The target was ferrous iron transport protein A.

Target sequence: MMISLADLEEGEKARIVSIRGGFGFVRNLRARGIREEKIVEIVAKHPLRGPVVISIDGREMSIGRGMAEKIFVERI

Starting nanobody (VHH), numbered sequentially along its chain: EVQLVESGGGLVQPGRSLTLSCAASGFTVSTYSVGWYRQAPGKQRELVAAIHGVVIYYADSVKGRFTISRDNAKNSIYLQMNSLRPEDTALYYCAAIKPGSRPIYWGQGTQVTVSS

The predicted pose of the binder on its target:
């Protein structure tokens, strides 16, 4: 079942299935290591539509809630 | 007991700078995800900046003007606010989140007023 990355709870892991957006947006995310088939974990979600801290390949990064809403995943 | 105490607010003229401080107790600030929020009169509270480990995030409205930092020796988080504008006027709050946990801890806030 595919859901938005923004809908995961802290501590959940999921596999990235697709990224919705224009070519430049998707390329930018992939360059940062956010790409299909990667396993992502939610480390922290800041309230009031704040950023989401995620971990991919043991590396933590922060993405805006709007970016997270365009990344689609399946829970593991 | 987790506590966050903000300080450093005040009245300043447009174009000037202020540094806000958030003193943490009851936890080690470097192990939490910490952020600054603000609430202007009649508006919803909004994110300004966040820091988690070495990862930093800024709201678009403050990029290039504000800098968040952490001093682990003082167990404190700072917000350097440069080129202040009247629209930066708000009550500023520090917030902390333990990774993998739901509870969000808030400070009581410090007022920043930018006016001629």
């Amino acid at each position: 079942m595919m859901i938005s990355l923004a809908d995961l709870e802290e501590g959940e892991k999921a596999r990235i299935v697709s990224i919705r957006g224009g070519f430049g947006f998707v390329r930018n995310l992939r360059a940062r290591g956010i790409r299909e088939e990667k396993i992502v974990e939610i480390v922290a979600k800041h309230p009031l539509r704040g950023p989401v801290v995620i971990s991919i390949d043991g590396r933590e990064m922060s993405i805006g809630r709007g970016m997270a809403e365009k990344i689609f995943v399946e829970r593991i | 007991e987790v506590q966050l105490v903000e300080s450093g607010g005040g009245l300043v003229q447009p174009g000037r700078s202020l540094t806000l401080s958030c003193a943490a107790s009851g936890f080690t600030v470097s192990t939490y995800s910490v952020g600054w929020y603000r609430q202007a009169p009649g508006k919803q509270r909004e994110l300004v900046a966040a820091i988690h480990g070495v990862v930093i995030y800024y709201a678009d409205s403050v990029k290039g003007r504000f800098t968040i930092s952490r001093d682990n020796a003082k167990n404190s988080i700072y917000l350097q606010m440069n080129s202040l504008r009247p629209e930066d006027t708000a009550l500023y709050y520090c917030a902390a989140i333990k990774p993998g946990s739901r509870p969000i801890y808030w400070g009581q806030g410090t007022q920043v007023t930018v006016s001629s």

All structures and changes in binding were computed, by predicting and scoring each complex, and none was measured experimentally.

The first trial, Y57R, replaced an aromatic side chain in the binder's CDR2 with a long, positively charged one. The starting design could not be placed reliably on the target, so Tyr57 had no assignable contacts. Predicted affinity was lower after the swap. The variant's placement was also uncertain, leaving no structural explanation, and the starting design remained the template, the best design so far and the basis for the next swap.

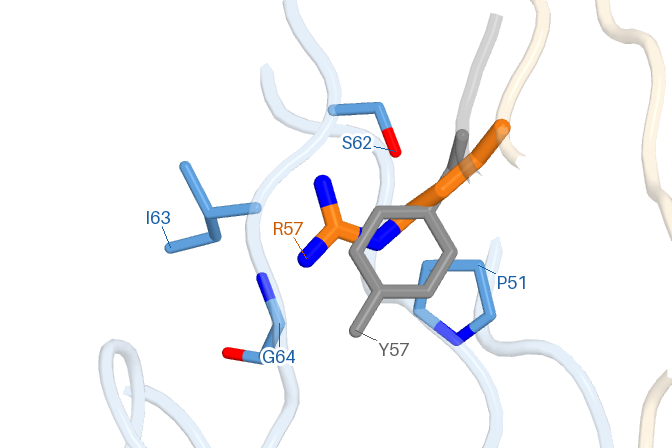
Y57R near target Pro51, Ser62, Ile63 and Gly64, with the old side chain gray, the new one orange and target residues blue. Throughout, dashed lines are the polar contacts of just the one model drawn; the text goes by what most predictions agree on, which may be fewer bonds.

In the second trial, A50N put a polar amide in place of the methyl group of CDR2 Ala50, whose partners were likewise unknown. This swap was predicted to weaken binding. No dependable complex emerged to show whether size or polarity was responsible, and alanine was retained.

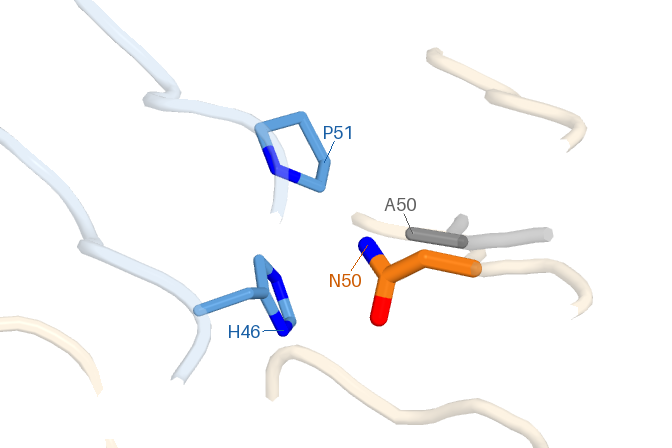
A50N, shown with target His46 and Pro51.

The third trial, I104V, shortened CDR3 Ile104, also without defined contacts, by one carbon. The variant was superior by the score and became the template. The binder now took up a well-defined position, with Val104 against target Pro47. A compact hydrophobic side chain plausibly suited the nonpolar ring of this loop proline, although a clash involving the larger isoleucine could not be demonstrated.

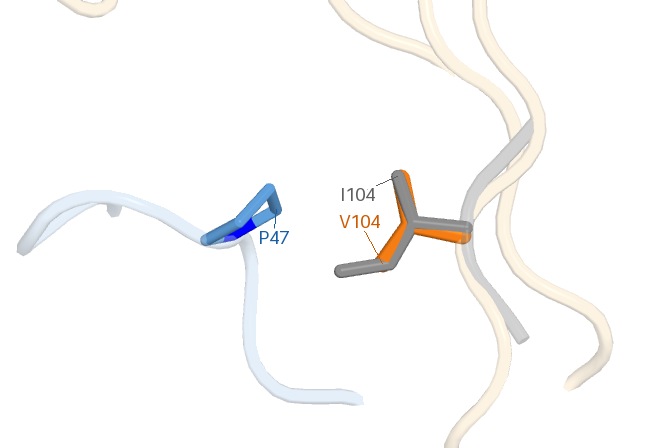
I104V beside target Pro47.

In the new template, CDR3 Arg102 formed a salt bridge with target Glu9, and the fourth trial exchanged it for a neutral aromatic residue, R102Y. Predicted affinity was much lower, and the swap was dropped. The binder no longer had a reliable placement, probably because tyrosine could not supply a positive charge to pair with the glutamate.

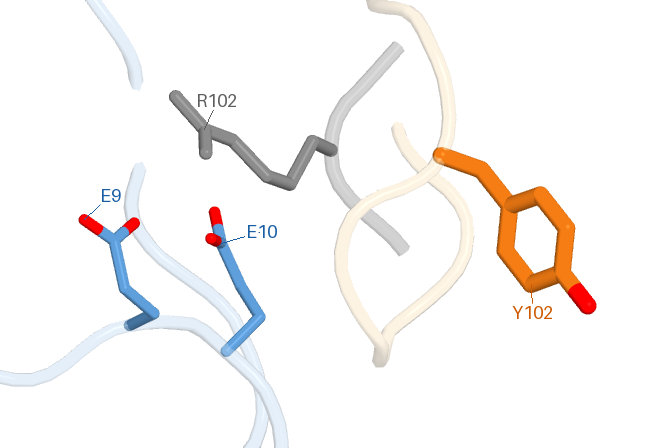
R102Y laid onto the earlier design's pose, with target Glu9 and Glu10.

The fifth trial, P99M, changed a CDR3 proline that rested against target Val43. The result was inferior by the score, so proline stayed. Methionine was hydrophobic enough to suit a valine, yet the complex became uncertain. Proline restricts the backbone, and that restraint may have helped hold CDR3 in a shape that fitted the target.

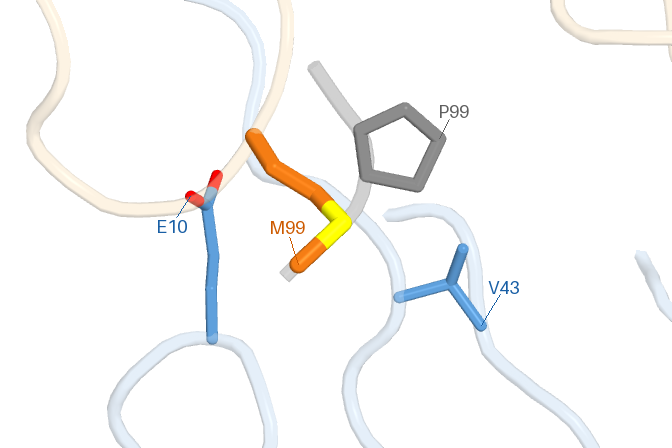
P99M, with target Glu10 and Val43.

Binder His52, in CDR2, lay against target Val53 and hydrogen-bonded to target Glu60, both strand residues. The sixth trial, H52G, removed its side chain. This was predicted to weaken binding greatly, and the template was unchanged. No trustworthy arrangement remained, presumably because glycine left the space of the polar ring empty and may also have loosened the loop.

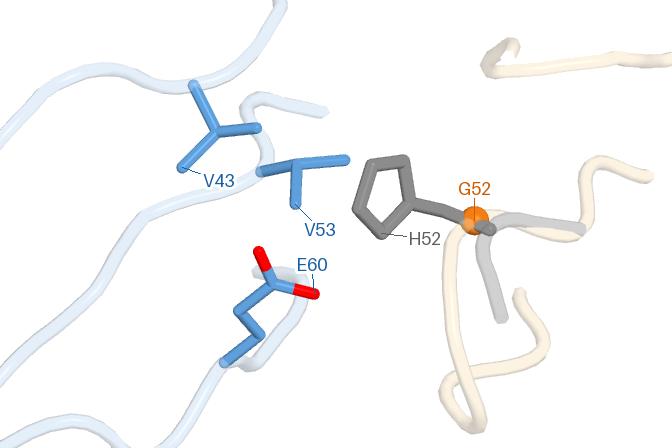
H52G superimposed on the earlier design's pose, with target Val43, Val53 and Glu60.

The seventh trial, H52W, placed a larger ring where binder His52 met target Val53 and Glu60. Predicted affinity was again much lower, and histidine was kept. This variant could not be positioned with confidence either. Together with the glycine result, it suggested a site suited to a small polar ring, with little tolerance for a bulky indole.

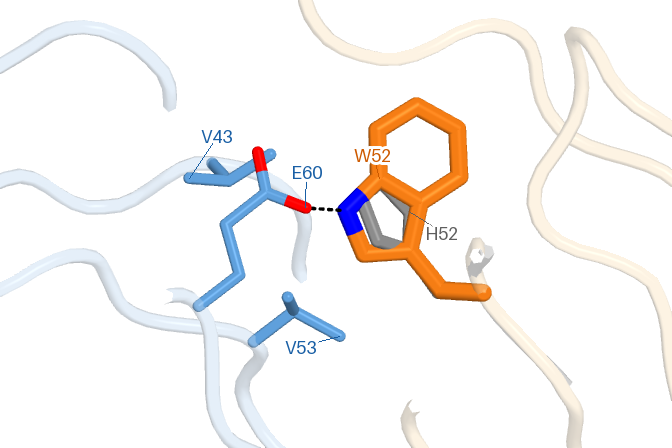
H52W among target Val43, Val53 and Glu60.

The eighth trial, S101N, enlarged a CDR3 serine that only grazed target Glu10. The variant was inferior by the score and was set aside. Asn101 remained marginal to the interface, but contacts shifted elsewhere. Binder His52 gained contact with target Val43, and the backbone of binder Gly100 gained a hydrogen bond to target Glu10. Meanwhile, binder Ser33 and His52 lost their hydrogen bonds to target His46 and Glu60, respectively, and binder Pro99 left target Val43. The cost therefore seemed indirect, perhaps arising from an altered loop shape.

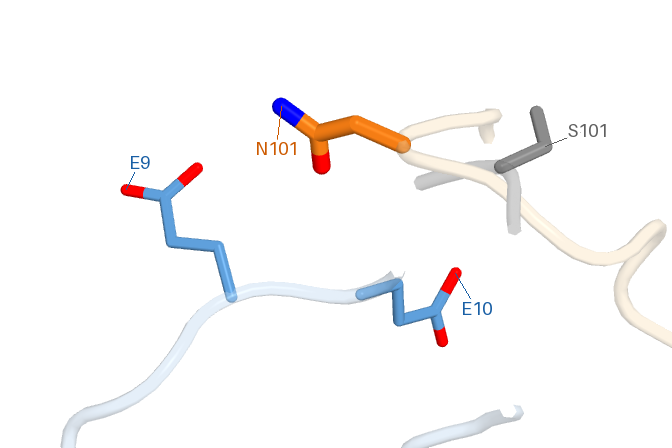
S101N near target Glu9 and Glu10.

In the ninth trial, R102K replaced the CDR3 arginine paired with target Glu9 by another positive residue. The swap was predicted to strengthen binding and was carried forward. Lys102 formed salt bridges with both target Glu9 and Glu10 and lay along Glu10, although binder Pro99 lost contact with target Val43. Lysine's compact charged tip apparently fitted the adjacent acids better than arginine's broad guanidinium group.

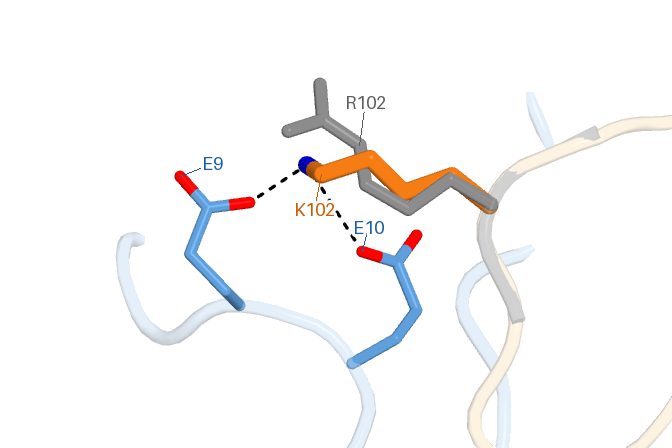
R102K, with target Glu9 and Glu10.

The tenth trial repeated Y57R on the current template, where binder Tyr57 lay against target Pro51 and Gly64. Predicted affinity was far lower, and tyrosine was retained. The variant had no well-defined binding position. Proline and glycine probably offered a good surface for a flat aromatic ring, while providing no countercharge for a flexible arginine.

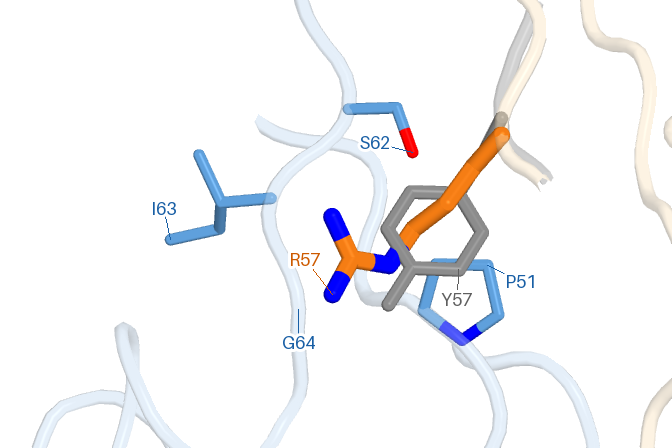
Y57R, with target Pro51, Ser62, Ile63 and Gly64.

The eleventh trial, K102I, substituted a branched hydrocarbon for the CDR3 lysine bridging target Glu9 and Glu10. By the score, the variant was far inferior, and it was discarded. Its placement became unreliable, as had happened with tyrosine here. Both neutral replacements thus pointed to a need for positive charge opposite this acidic patch.

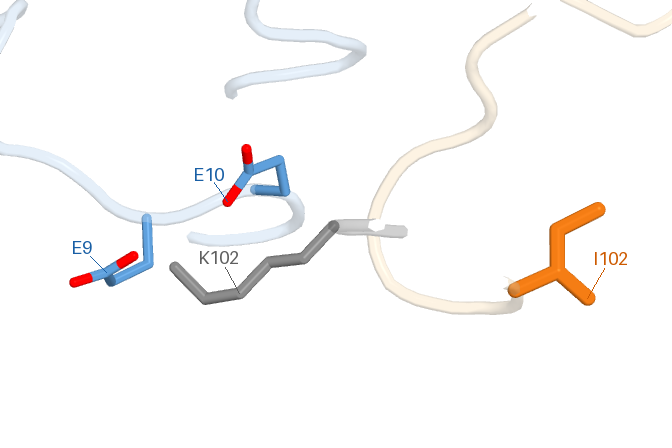
K102I laid onto the earlier design's pose, with target Glu9 and Glu10.

In the twelfth trial, S101G removed the side chain of the CDR3 serine that brushed target Glu10. Binding was predicted to weaken sharply, so serine stayed. The complex could no longer be modelled with confidence, a loss that so slight a contact did not explain. Glycine may have made the loop too flexible, consistent with the hint from asparagine that this position influenced CDR3 shape.

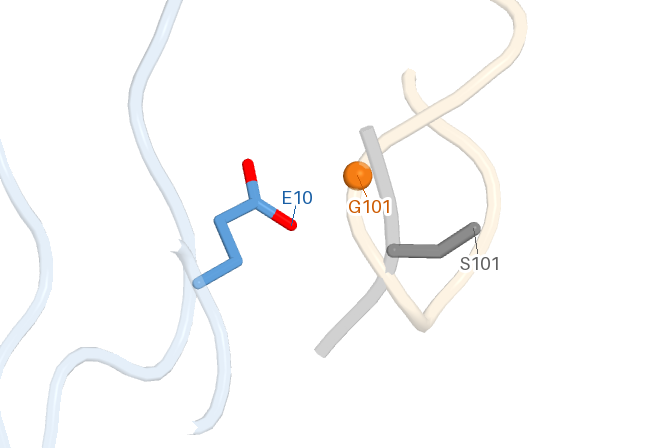
S101G beside target Glu10.

The thirteenth trial, V34M, lengthened CDR1 Val34, which made only glancing contact with target His46. Predicted affinity was higher, and the variant became the template. Met34 was just as peripheral, and the contacts did not account for the gain. A change in packing within the nanobody was one possibility.

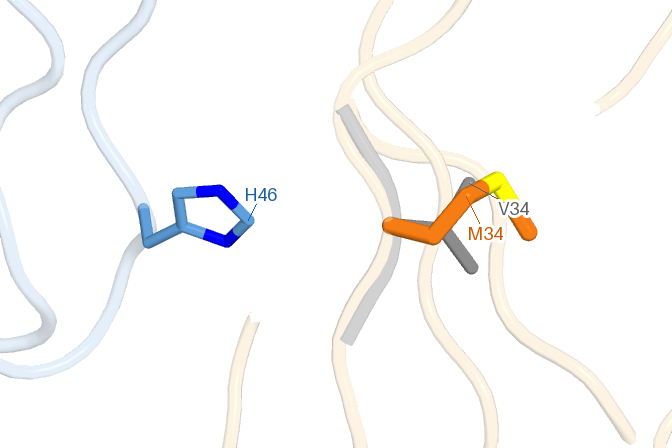
V34M near target His46.

Binder Ile97, in CDR3, sat against target His46, and the fourteenth trial made it aromatic, I97F. The swap was predicted to strengthen binding and joined the template. Phe97 extended across target Ala44, Lys45, His46 and Pro47. In CDR2, binder Ala50, His52 and Val55 gained contact with target Pro51, Val43 and Glu60, respectively. Hydrogen bonds were lost from binder Ser33 to target His46, from binder His52 to target Glu60, and between the backbones of binder Gly100 and target Val43. Broader packing along the strand and adjoining loop appeared to outweigh these polar losses.

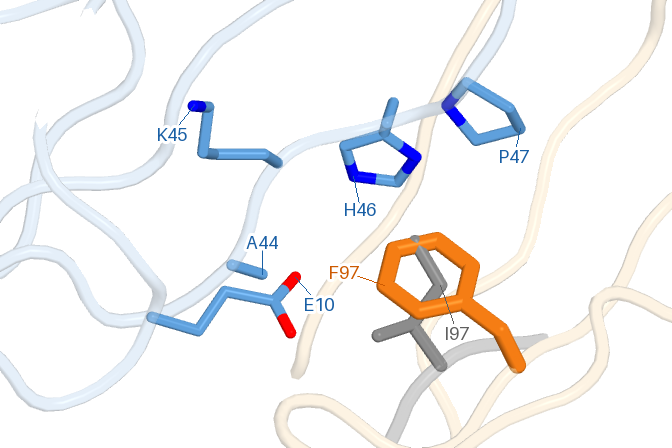
I97F, with target Glu10, Ala44, Lys45, His46 and Pro47.

The fifteenth trial, H52F, exchanged the CDR2 histidine, now nestled against target Val43, Ala44 and Val53, for a nonpolar ring. Predicted affinity was much lower, and the swap was not kept. Despite those hydrophobic neighbours, phenylalanine gave no reliable complex. The hydrogen bond to target Glu60 was already absent from the template, so its loss could not be the cause. Histidine's size or polarity more likely explained why it outperformed glycine, tryptophan and phenylalanine alike.

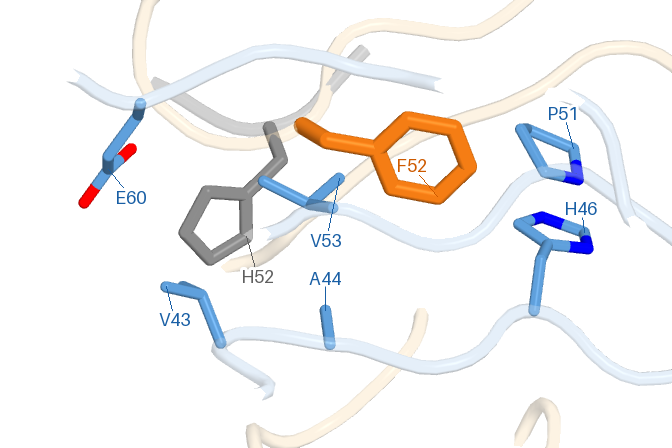
H52F among target residues including Val43, Ala44, Val53 and Glu60.

In the sixteenth trial, I51K introduced a charge at CDR2 Ile51, which scarcely reached target His46. Predicted affinity was essentially unchanged, and the template kept isoleucine. Lys51 made similarly little contact, suggesting that this side chain pointed away from the target even though its neighbours on either side engaged it.

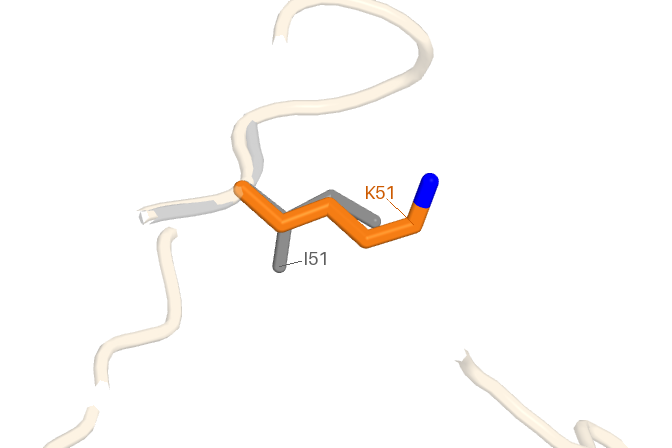
I51K, with no target residue close enough to be drawn.

The seventeenth trial, P99E, put an acidic residue in place of CDR3 Pro99, which by then rested on target Ala44. The variant was far inferior by the score and was rejected. Binder Glu99 lay against target Val43 instead. A carboxylate was probably ill suited to that nonpolar partner, but since methionine had also lowered predicted affinity, the loss of proline's backbone restraint was a plausible common cause.

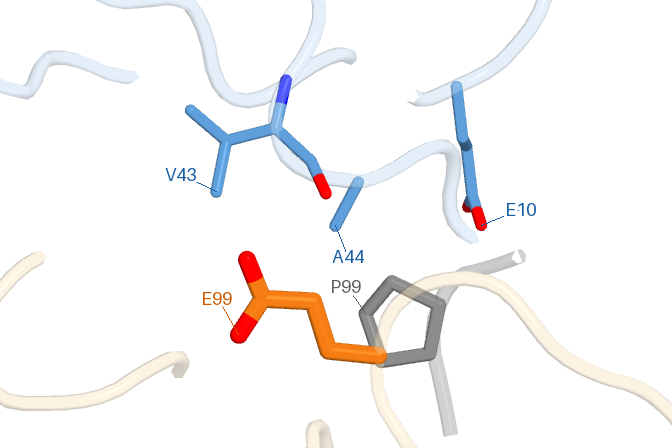
P99E, with target Glu10, Val43 and Ala44.

The eighteenth trial, M34Q, replaced CDR1 Met34, in faint contact with target His46, with a polar residue of similar length. The two designs were comparable by the score, and methionine was retained. Gln34 was linked to target His46 by a backbone hydrogen bond, which brought no evident net benefit. Given the earlier gain over valine, length or shape may have mattered more here than polarity.

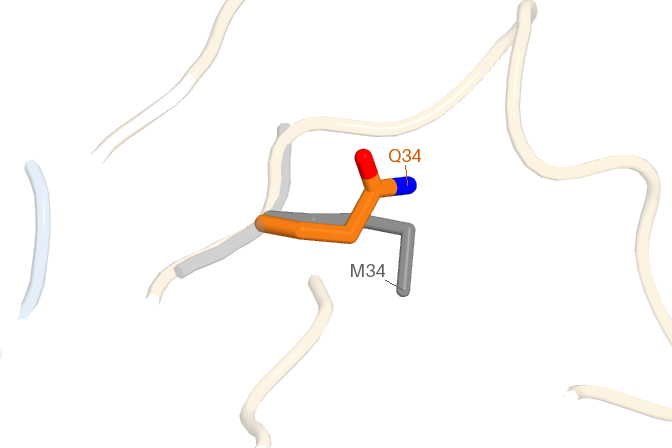
M34Q, with no target residue near enough to be shown.

The best design overall carried V34M, I97F, R102K and I104V. Its predicted affinity was much higher than that of the starting nanobody, and its interface was modelled with confidence.

Final sequence: EVQLVESGGGLVQPGRSLTLSCAASGFTVSTYSMGWYRQAPGKQRELVAAIHGVVIYYADSVKGRFTISRDNAKNSIYLQMNSLRPEDTALYYCAAFKPGSKPVYWGQGTQVTVSS

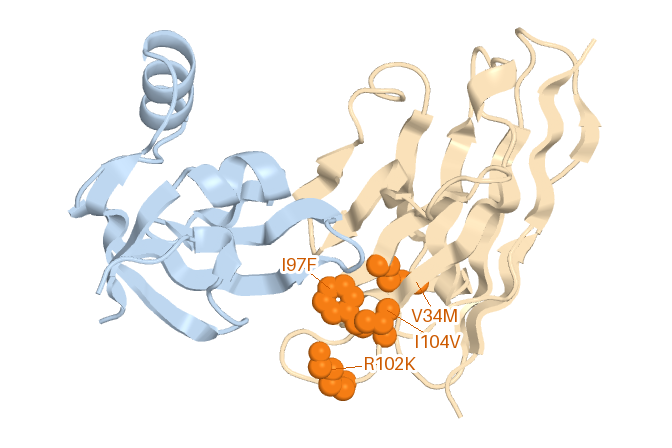
The whole final complex, with the target pale blue, the binder pale orange and the side chains that differ from the start as orange spheres.

Taken together, the predictions favored a binder that covered the target's stretch from Val43 to Val53 with closely fitted, mostly nonpolar side chains. In CDR3, this meant an aromatic ring at position 97 across target Ala44 to Pro47, proline at 99 against target Ala44, and a compact valine at 104 on target Pro47. In CDR2, it meant histidine at 52 against target Val43, Ala44 and Val53, and tyrosine at 57 over target Pro51, Ser62 and Gly64. Binder Ala50 fitted against target His46 and Pro51, although it was compared with asparagine only while the complex was uncertain.

Several untested positions completed the modelled interface. Binder Val55 lay along target Glu60 to Ser62, and the backbone of binder Gly100 hydrogen-bonded to target Glu10. From the binder's framework, Tyr37, Arg45 and Trp106 gathered around target Leu48, Tyr37 also hydrogen-bonded to the backbone of target Pro47, and Leu47 met target Gly50 and Pro51.

At the periphery, the predictions favored a positive charge at binder position 102, preferably lysine, although its salt bridges to target Glu9 and Glu10 were seen in earlier templates and were not among the final design's main contacts. They also favored serine at 101 and a longer side chain such as methionine or glutamine at 34, while position 51 tolerated lysine. The changes they disfavored were removing the charge at 102, replacing Pro99 or Ser101 in the CDR3 loop, putting arginine at 57, and either removing or enlarging the ring at 52.